# Antibody Fv variants against an XRE family transcriptional regulator from Priestia

Target sequence: MLWQEKAKTKLGKFLHKYDIPQSELHKWTNKYVSQTMISRMCVEKEYTPTTDKVNAILKALRKYVDNDVTYEDFWM

Starting Fv: VH: EVQLQQSGAELVRPGALVKLSCKASGFTITKHRIHWVKQRPEQGLEWIGWIFPSNGHTIYDPRFRGKASITADTSSNTAYLQLSSLTSEDAAVYYCATNRKGSVLSLAYWGQGTTLTVSA VL: DIQMTQSPSSLFASLGGKVTITCKASQDINDFVAWFQHKPGKGPRLLIHYNSELAPGIPSRFSGSGSGRDYSFSISNLEPEDIATYYCLQFHDPPTFGGGTKLEIK

The predicted pose of the binder on its target:
């Protein structure tokens, strides 16, 4: 069914745009954010990660991909 | 297959400006980081900086700020390294490099190098 | 920035032997290290990514290990084509190369 072909979250779409596997992002956070948690961030639109996990993701993406990304780019 | 084709050797005068090119084939540079690396015989390899062409974001080694400027043209699938105020210290072979798909941080593919000579 | 101290600067070894090259980072780099082979007239060749991951097409006689600030790279069963200069690169950001190790085989 078309609605069951889940739209990926904004984070999931960002990772796809830049060809970033979830396993790479896990490593970029020095393994602080688990691959399971990143998977949830990429597929579950209603998942609300804790602030420390969000900050770790943003720091990694700013460091290696785009210094201008914000919380609002992914979780609003 | 992934290839990086660099521009030909340059002979320039001190104080001049030069722009080196790195043309990609077998992939589009928009999903890749393009790095520039300097090689002098007695100094080894020195990382200059990278660009992510899709967003224009750049990072430089502090030693090259004010010396190097990295740009990209996604329509021609080409990255550029501009070096200003050239001195004998800038005489080197310059390489471009890029990551393997799915491995953004890797320097997996390299160009053949461009020799820059600075004559007094 | 993060400095990489690579040792030794040069090595002499025998065919079929084994060599080990080390890099020490000025701070923890969390396995964000790569190893390269460089021959005159060619671009560098990625051998090891992320401390211990062999790049595609690289034989298993090349290996990497270490953690924290201290990393090692080894070549076993040395062959004539291994004559080259080898570099570590930390890519914790901004990337920096070690000083290089020139390998000669007798």
């Amino acid at each position: 069914m078309l609605w069951q072909e889940k739209a990926k979250t904004k984070l999931g779409k960002f990772l796809h745009k830049y060809d970033i596997p979830q396993s790479e992002l896990h490593k970029w956070t020095n393994k602080y954010v688990s691959q399971t948690m990143i998977s949830r961030m990429c597929v579950e639109k209603e998942y609300t990660p804790t602030t420390d996990k969000v900050n770790a993701i943003l720091k990694a993406l700013r460091k290696y991909v785009d210094n201008d990304v914000t919380y609002e780019d992914f979780w609003m | 297959e992934v290839q990086l084709q660099q521009s030909g050797a340059e002979l320039v005068r001190p104080g001049a400006l030069v722009k080196l090119s790195c043309k990609a084939s077998g992939f589009t540079i928009t999903k890749h980081r393009i790095h520039w690396v300097k090689q002098r015989p007695e100094q080894g390899l020195e990382w200059i900086g990278w660009i992510f062409p899709s967003n224009g974001h750049t990072i430089y080694d502090p030693r090259f700020r004010g010396k190097a400027s990295i740009t990209a043209d996604t329509s021609s699938n080409t990255a550029y390294l501009q070096l200003s105020s050239l001195t004998s210290e800038d005489a080197a072979v310059y390489y471009c490099a890029t990551n393997r798909k799915g491995s953004v941080l890797s320097l997996a593919y390299w160009g053949q190098g461009t020799t820059l000579t600075v004559s007094a | 920035d993060i400095q990489m101290t690579q040792s030794p600067s040069s090595l002499f070894a025998s065919l079929g032997g084994k060599v080990t090259i080390t890099c020490k980072a000025s701070q923890d780099i969390n396995d964000f290290v790569a190893w390269f082979q460089h021959k005159p007239g060619k671009g560098p060749r990625l051998l090891i990514h992320y401390n211990s991951e062999l790049a595609p097409g690289i034989p298993s006689r090349f290996s990497g290990s270490g953690s924290g600030r201290d990393y090692s790279f080894s070549i076993s069963n040395l062959e004539p084509e291994d004559i080259a200069t080898y570099y570590c690169l930390q890519f914790h950001d901004p990337p920096t190369f070690g000083g290089g190790t020139k390998l000669e085989i007798k």

Each chain is numbered sequentially. Binder residues carry HC (heavy chain) or LC (light chain), and unprefixed residues belong to the target. All structures and binding outcomes were computed, and none was measured.

The site spanned helical residues, including Y18, E24, K27, W28 and R62 to V65, and the neighbouring loops. At the start, CDR-H2 lay against Y18 and Y64 to N67, CDR-H3 covered W28 and Y64, and HC K31 paired with D19. The light chain met K27, N30, K63 and Y64. Each design was built on, and compared with, the best so far, called the incumbent.

## CDR-H2 and the flanking loops

HC S54A+H57R made for a better predicted binder than the starting Fv. HC H57 had rested on D66 and N67, whereas the longer arginine hydrogen-bonded to the backbone of R62 and K63 and packed against V65 and N67. Carbonyls at a helix end suit such a donor. HC A54 turned a glancing contact with Y18 into packing, and HC K31 reached K17. Both edits were carried forward.

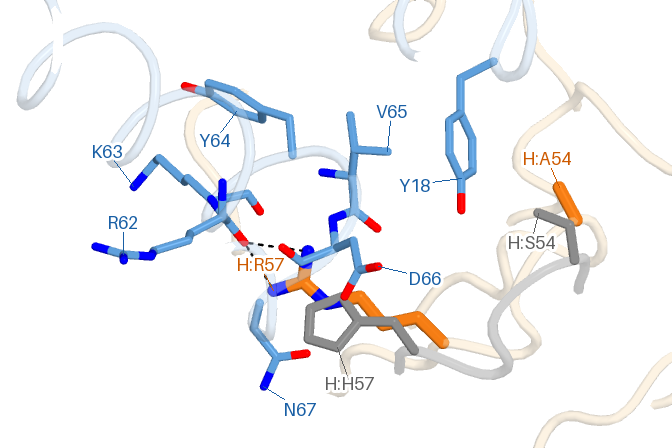
HC S54A+H57R beside Y18 and R62 to N67, with old side chains gray, new ones orange and target residues blue. The close-ups each come from a single predicted structure, whose polar contacts are dashed; the text counts only contacts that most of the models share.

The HC A54V+K101H plus LC E53Q variant was expected to bind far more weakly than the incumbent. No reliable pose emerged. HC K101 had formed a salt bridge with D19, and LC E53 one with K27, so removing both charges may have mattered, as may a branched valine beside Y18.

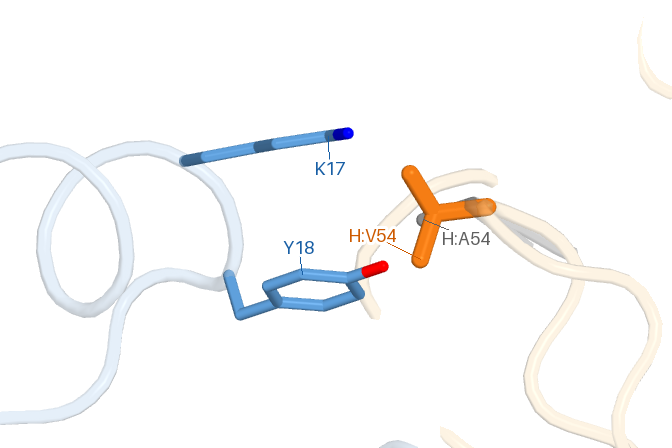
HC A54V near K17 and Y18, overlaid on the incumbent's pose.

After HC S103D+L105I plus LC Y50R, predicted binding was much looser, and the Fv could not be placed with confidence. Aspartate at HC 103 may have been repelled by E24, and arginine at LC 50 by K27. Isoleucine also reshaped a side chain that had packed against W28 and Y64.

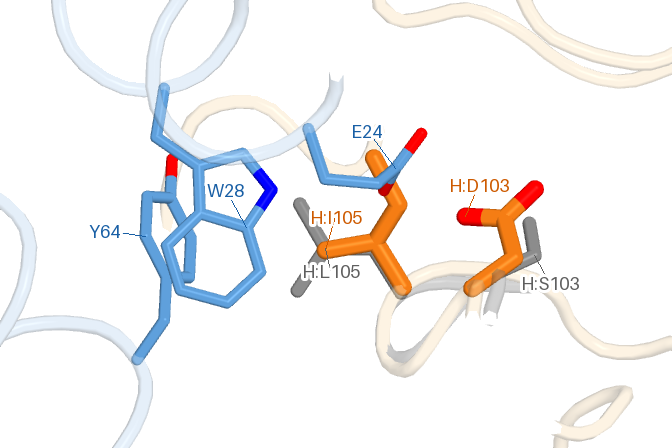
HC S103D+L105I near E24, W28 and Y64, overlaid on the incumbent's pose.

With HC K31Y+R57Y+S103N installed, the modelled binder was far inferior and its pose uncertain. The tyrosines replaced a lysine lying against K17 and D19 and the arginine bonded to the R62 and K63 backbone, either a plausible loss. HC S103 had only grazed E24.

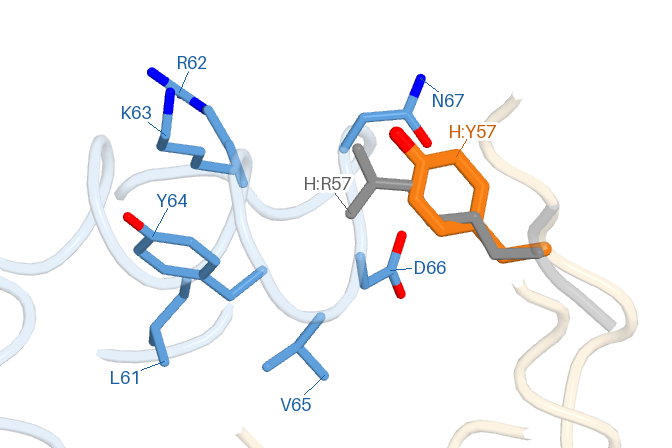
HC R57Y near L61 to N67, overlaid on the incumbent's pose.

With HC R33L plus LC Y50W+F91E, predicted affinity fell sharply, again without a dependable pose. Leucine could not supply the side-chain hydrogen bond from HC R33 to the Y64 backbone. The other edits enlarged the ring against K27 and put a charge near Y64, and their effects could not be separated.

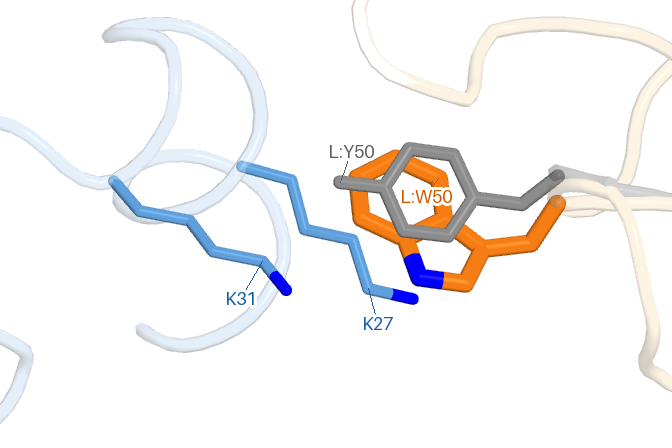
LC Y50W near target K27 and K31, overlaid on the incumbent's pose.

## The aromatic patches at W28, Y64 and Y18

Carrying HC R33W+V104P plus LC H92D, the Fv was predicted to be a stronger binder. Tryptophan, also a donor, preserved the bond to the Y64 backbone. HC V104 had packed only against W28, while the compact proline reached P21 and E24 as well. LC D92 replaced a marginal contact with a salt bridge to K63 and backbone hydrogen bonds to K63 and Y64. Although HC K31 left K17, all three edits entered the incumbent.

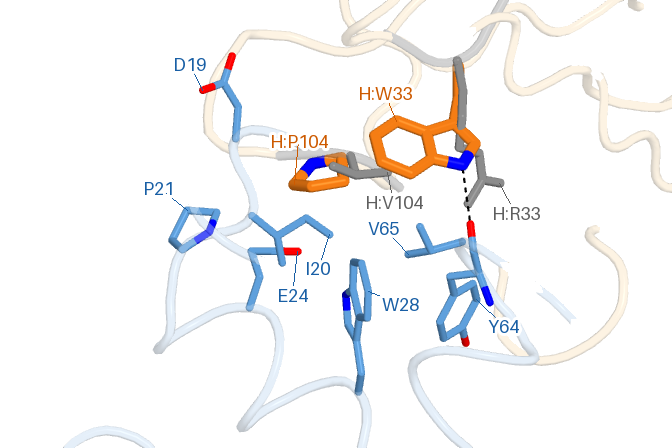
HC R33W+V104P beside P21, E24, W28 and Y64.

HC F52M+P104L made for a far worse binder in the prediction. Methionine still packed against Y18 and V65, and leucine kept W28 but exchanged P21 and E24 for I20. Meanwhile, HC K31 lost its salt bridge to D19, HC W33 its bond to Y64, and HC R57 its packing on N67. The more flexible replacements may have seated the loops less well.

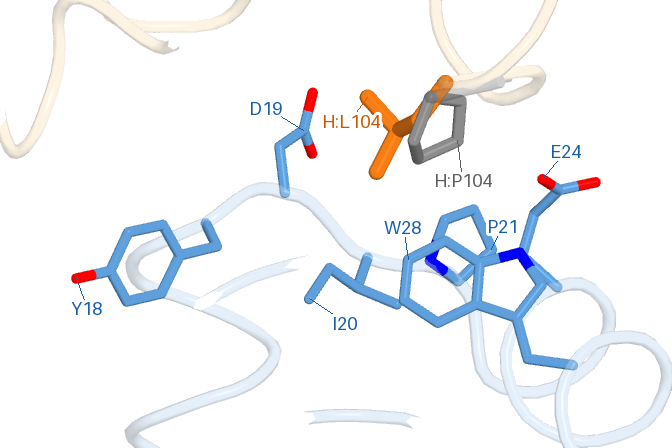
HC P104L beside I20, P21, E24 and W28.

One would have expected the HC F52Y+R57E plus LC Y50E variant to bind much more weakly, and it yielded no trustworthy pose. Glutamate at HC 57 could not donate to the R62 and K63 backbone, and probably sat poorly near D66. The other edits added a hydroxyl near Y18 and V65 and removed the ring against K27.

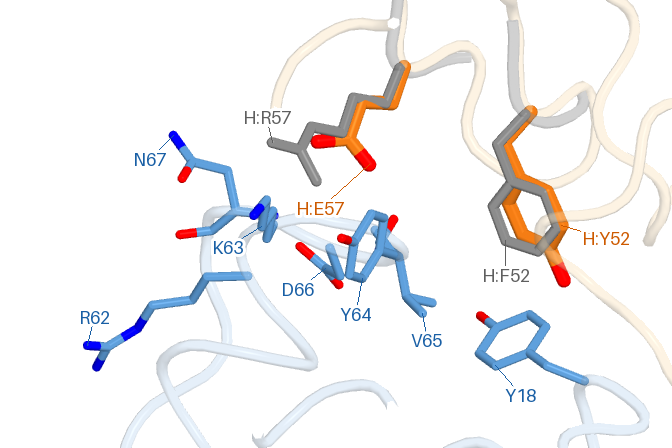
HC F52Y+R57E near Y18 and R62 to N67, overlaid on the incumbent's pose.

## The light chain around N30 and K63

After HC P53V plus LC F32K, the modelled Fv likely bound tighter. LC F32 had only brushed the target, whereas lysine hydrogen-bonded to the W28 backbone, N30 and Y64, despite the nearby positive charge of K63. LC Y50 gained packing and a hydrogen bond with E24, and HC K31 bonded to the K17 backbone. HC 53 made no lasting contact in either form, so the lysine was the likelier contributor, though never tested alone. Both edits were retained.

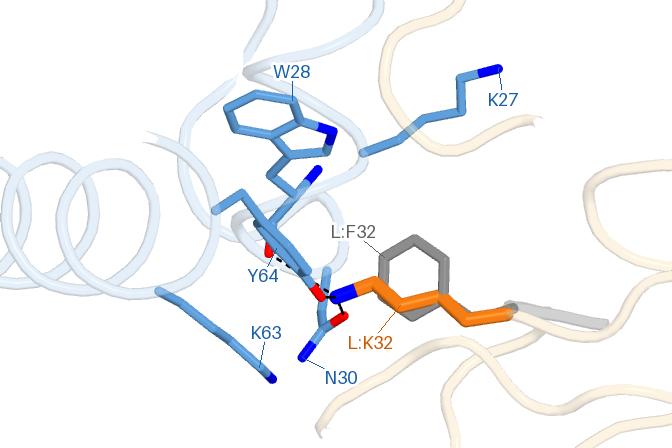
LC F32K beside K27, W28, N30, K63 and Y64.

With HC W50V plus LC D92L+D93F installed, the binder was predicted to be inferior. Valine lost the packing of HC W50 against Y64. LC L92 merely rested on K63, giving up the salt bridge and hydrogen bonds, and LC 93 traded K63 for Y64. The bond from LC K32 moved from the W28 backbone to that of K27. New hydrophobic contact apparently did not repay the losses.

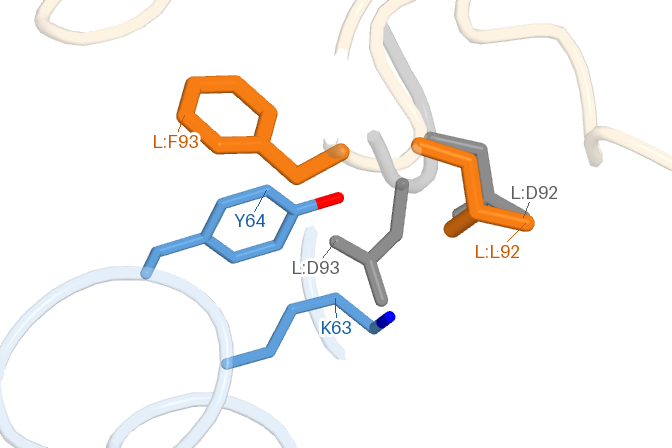
LC D92L+D93F beside K63 and Y64.

With HC R57D plus LC N30D+D93S, computed affinity dropped steeply, leaving the pose unresolved. A short acid at HC 57 could not reproduce the arginine's backbone bonds, which may explain the drop. The light-chain edits also altered side chains that had packed against N30 and K63.

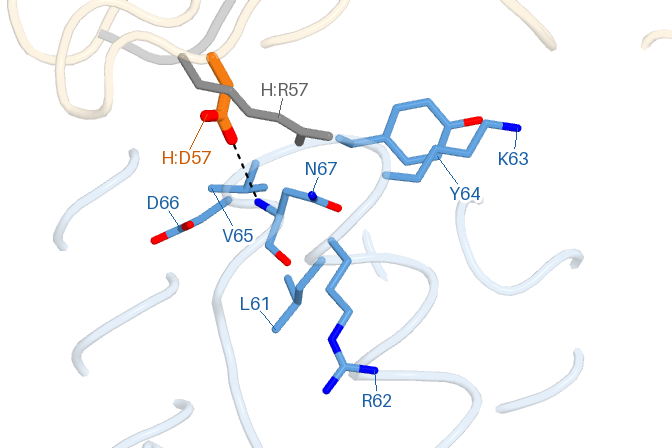
HC R57D near L61 to N67.

## The rim at D66 and K27, and the centre at Y64

Carrying HC N55G plus LC E53Q, the Fv was predicted to be a weaker binder than the incumbent. Glycine lost the asparagine's hydrogen bond to the V65 backbone, and neutral glutamine gave up the salt bridge to K27. The HC K31 salt bridge with D19 and some CDR-L3 contacts also disappeared, suggesting that the rim helped steady the rest.

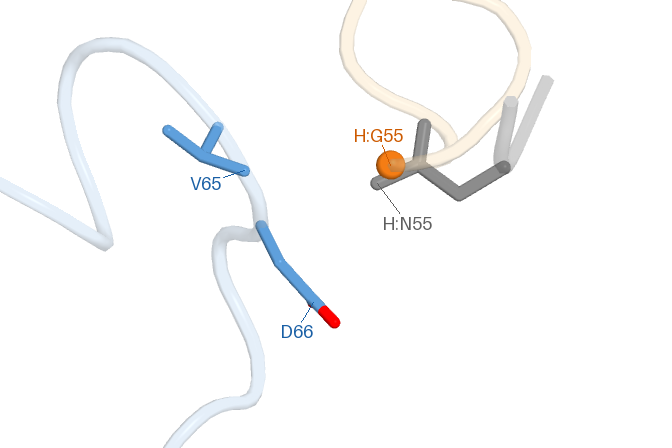
HC N55G beside V65 and D66.

HC R57D+L105Y made for a far worse predicted binder, and the pose shifted. The aspartate bonded to the N67 backbone instead of R62 and K63, and lay close to the like charge of D66. Tyrosine kept the leucine's contact with Y64 but not with W28. Both HC P104 and LC Y50 lost their packing on E24. Charge repulsion and added bulk could each have displaced the Fv.

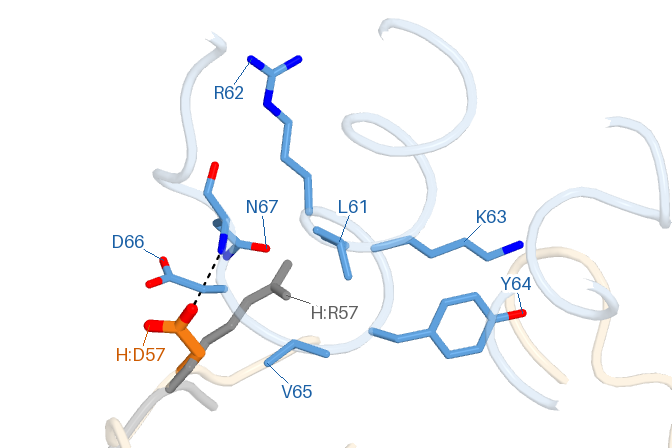
HC R57D beside L61 to N67.

The LC N30V+F91D variant was expected to bind more weakly. Valine still packed against target N30. LC F91 had scarcely met Y64, while aspartate hydrogen-bonded to K63 and Y64 and formed a salt bridge with K63. HC W33 also reached W28. However, HC L105 and LC K32 lost their contacts with W28, and HC P104 left E24. These losses, or the cost of burying an acid, may have outweighed the new bonds.

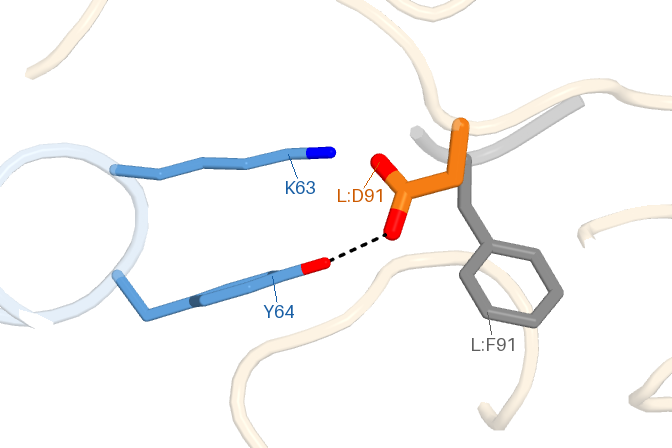
LC F91D beside K63 and Y64, with the incumbent overlaid on the variant's pose.

After HC A54L plus LC Y50D, the Fv likely bound more loosely in the model. Leucine extended the packing from Y18 to K17. Aspartate gained a salt bridge with K27, but lost the tyrosine's packing on E24 and K27 and its hydrogen bond to E24. It also placed a negative charge beside E24, which plausibly offset the new pairing.

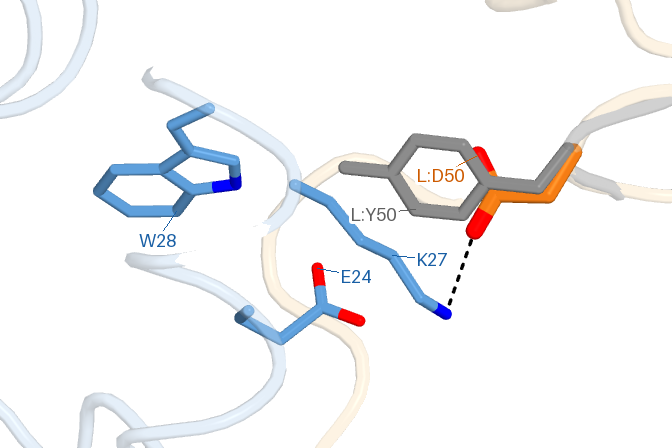
LC Y50D beside E24, K27 and W28.

## The assembled interface

The best design combined HC R33W+P53V+S54A+H57R+V104P with LC F32K+H92D. It was predicted to bind far better than the starting Fv, with a confidently modelled interface.

Final Fv: VH: EVQLQQSGAELVRPGALVKLSCKASGFTITKHWIHWVKQRPEQGLEWIGWIFVANGRTIYDPRFRGKASITADTSSNTAYLQLSSLTSEDAAVYYCATNRKGSPLSLAYWGQGTTLTVSA VL: DIQMTQSPSSLFASLGGKVTITCKASQDINDKVAWFQHKPGKGPRLLIHYNSELAPGIPSRFSGSGSGRDYSFSISNLEPEDIATYYCLQFDDPPTFGGGTKLEIK

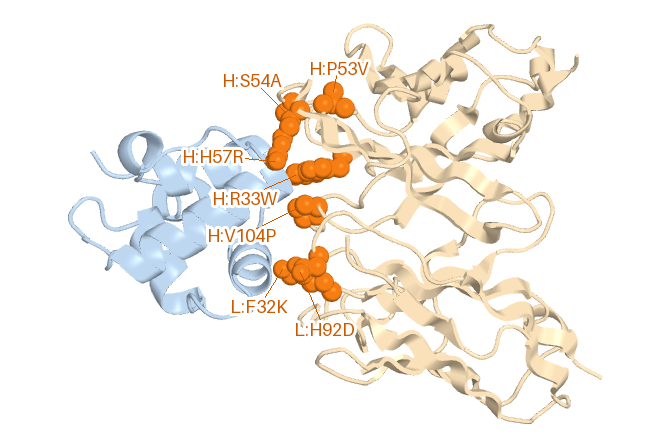
The final complex, with the target pale blue, the binder pale orange and side chains that differ from the start as orange spheres.

Because edits always came in groups, preferences at single positions remained inferences. The predictions favored close-fitting nonpolar side chains on the target's aromatics: HC W50 and L105 on Y64, HC P104 and L105 on W28, and HC F52 and a small HC A54 on Y18. They also favored hydrogen-bond donors facing exposed backbone, with HC R57 at R62 and K63, HC W33 at Y64, HC N55 at V65, and LC K32 at W28. Complementary charges completed the interface, pairing HC K31 with D19, LC E53 with K27, and LC D92 with K63, while LC Y50 spanned the oppositely charged E24 and K27.

The predictions disfavored designs with an acid or tyrosine at HC 57, a charge of either sign at LC 50, an acid at LC 91, or replacements for HC P104 and L105. An added salt bridge was not enough when packing around E24 and W28 was lost with it.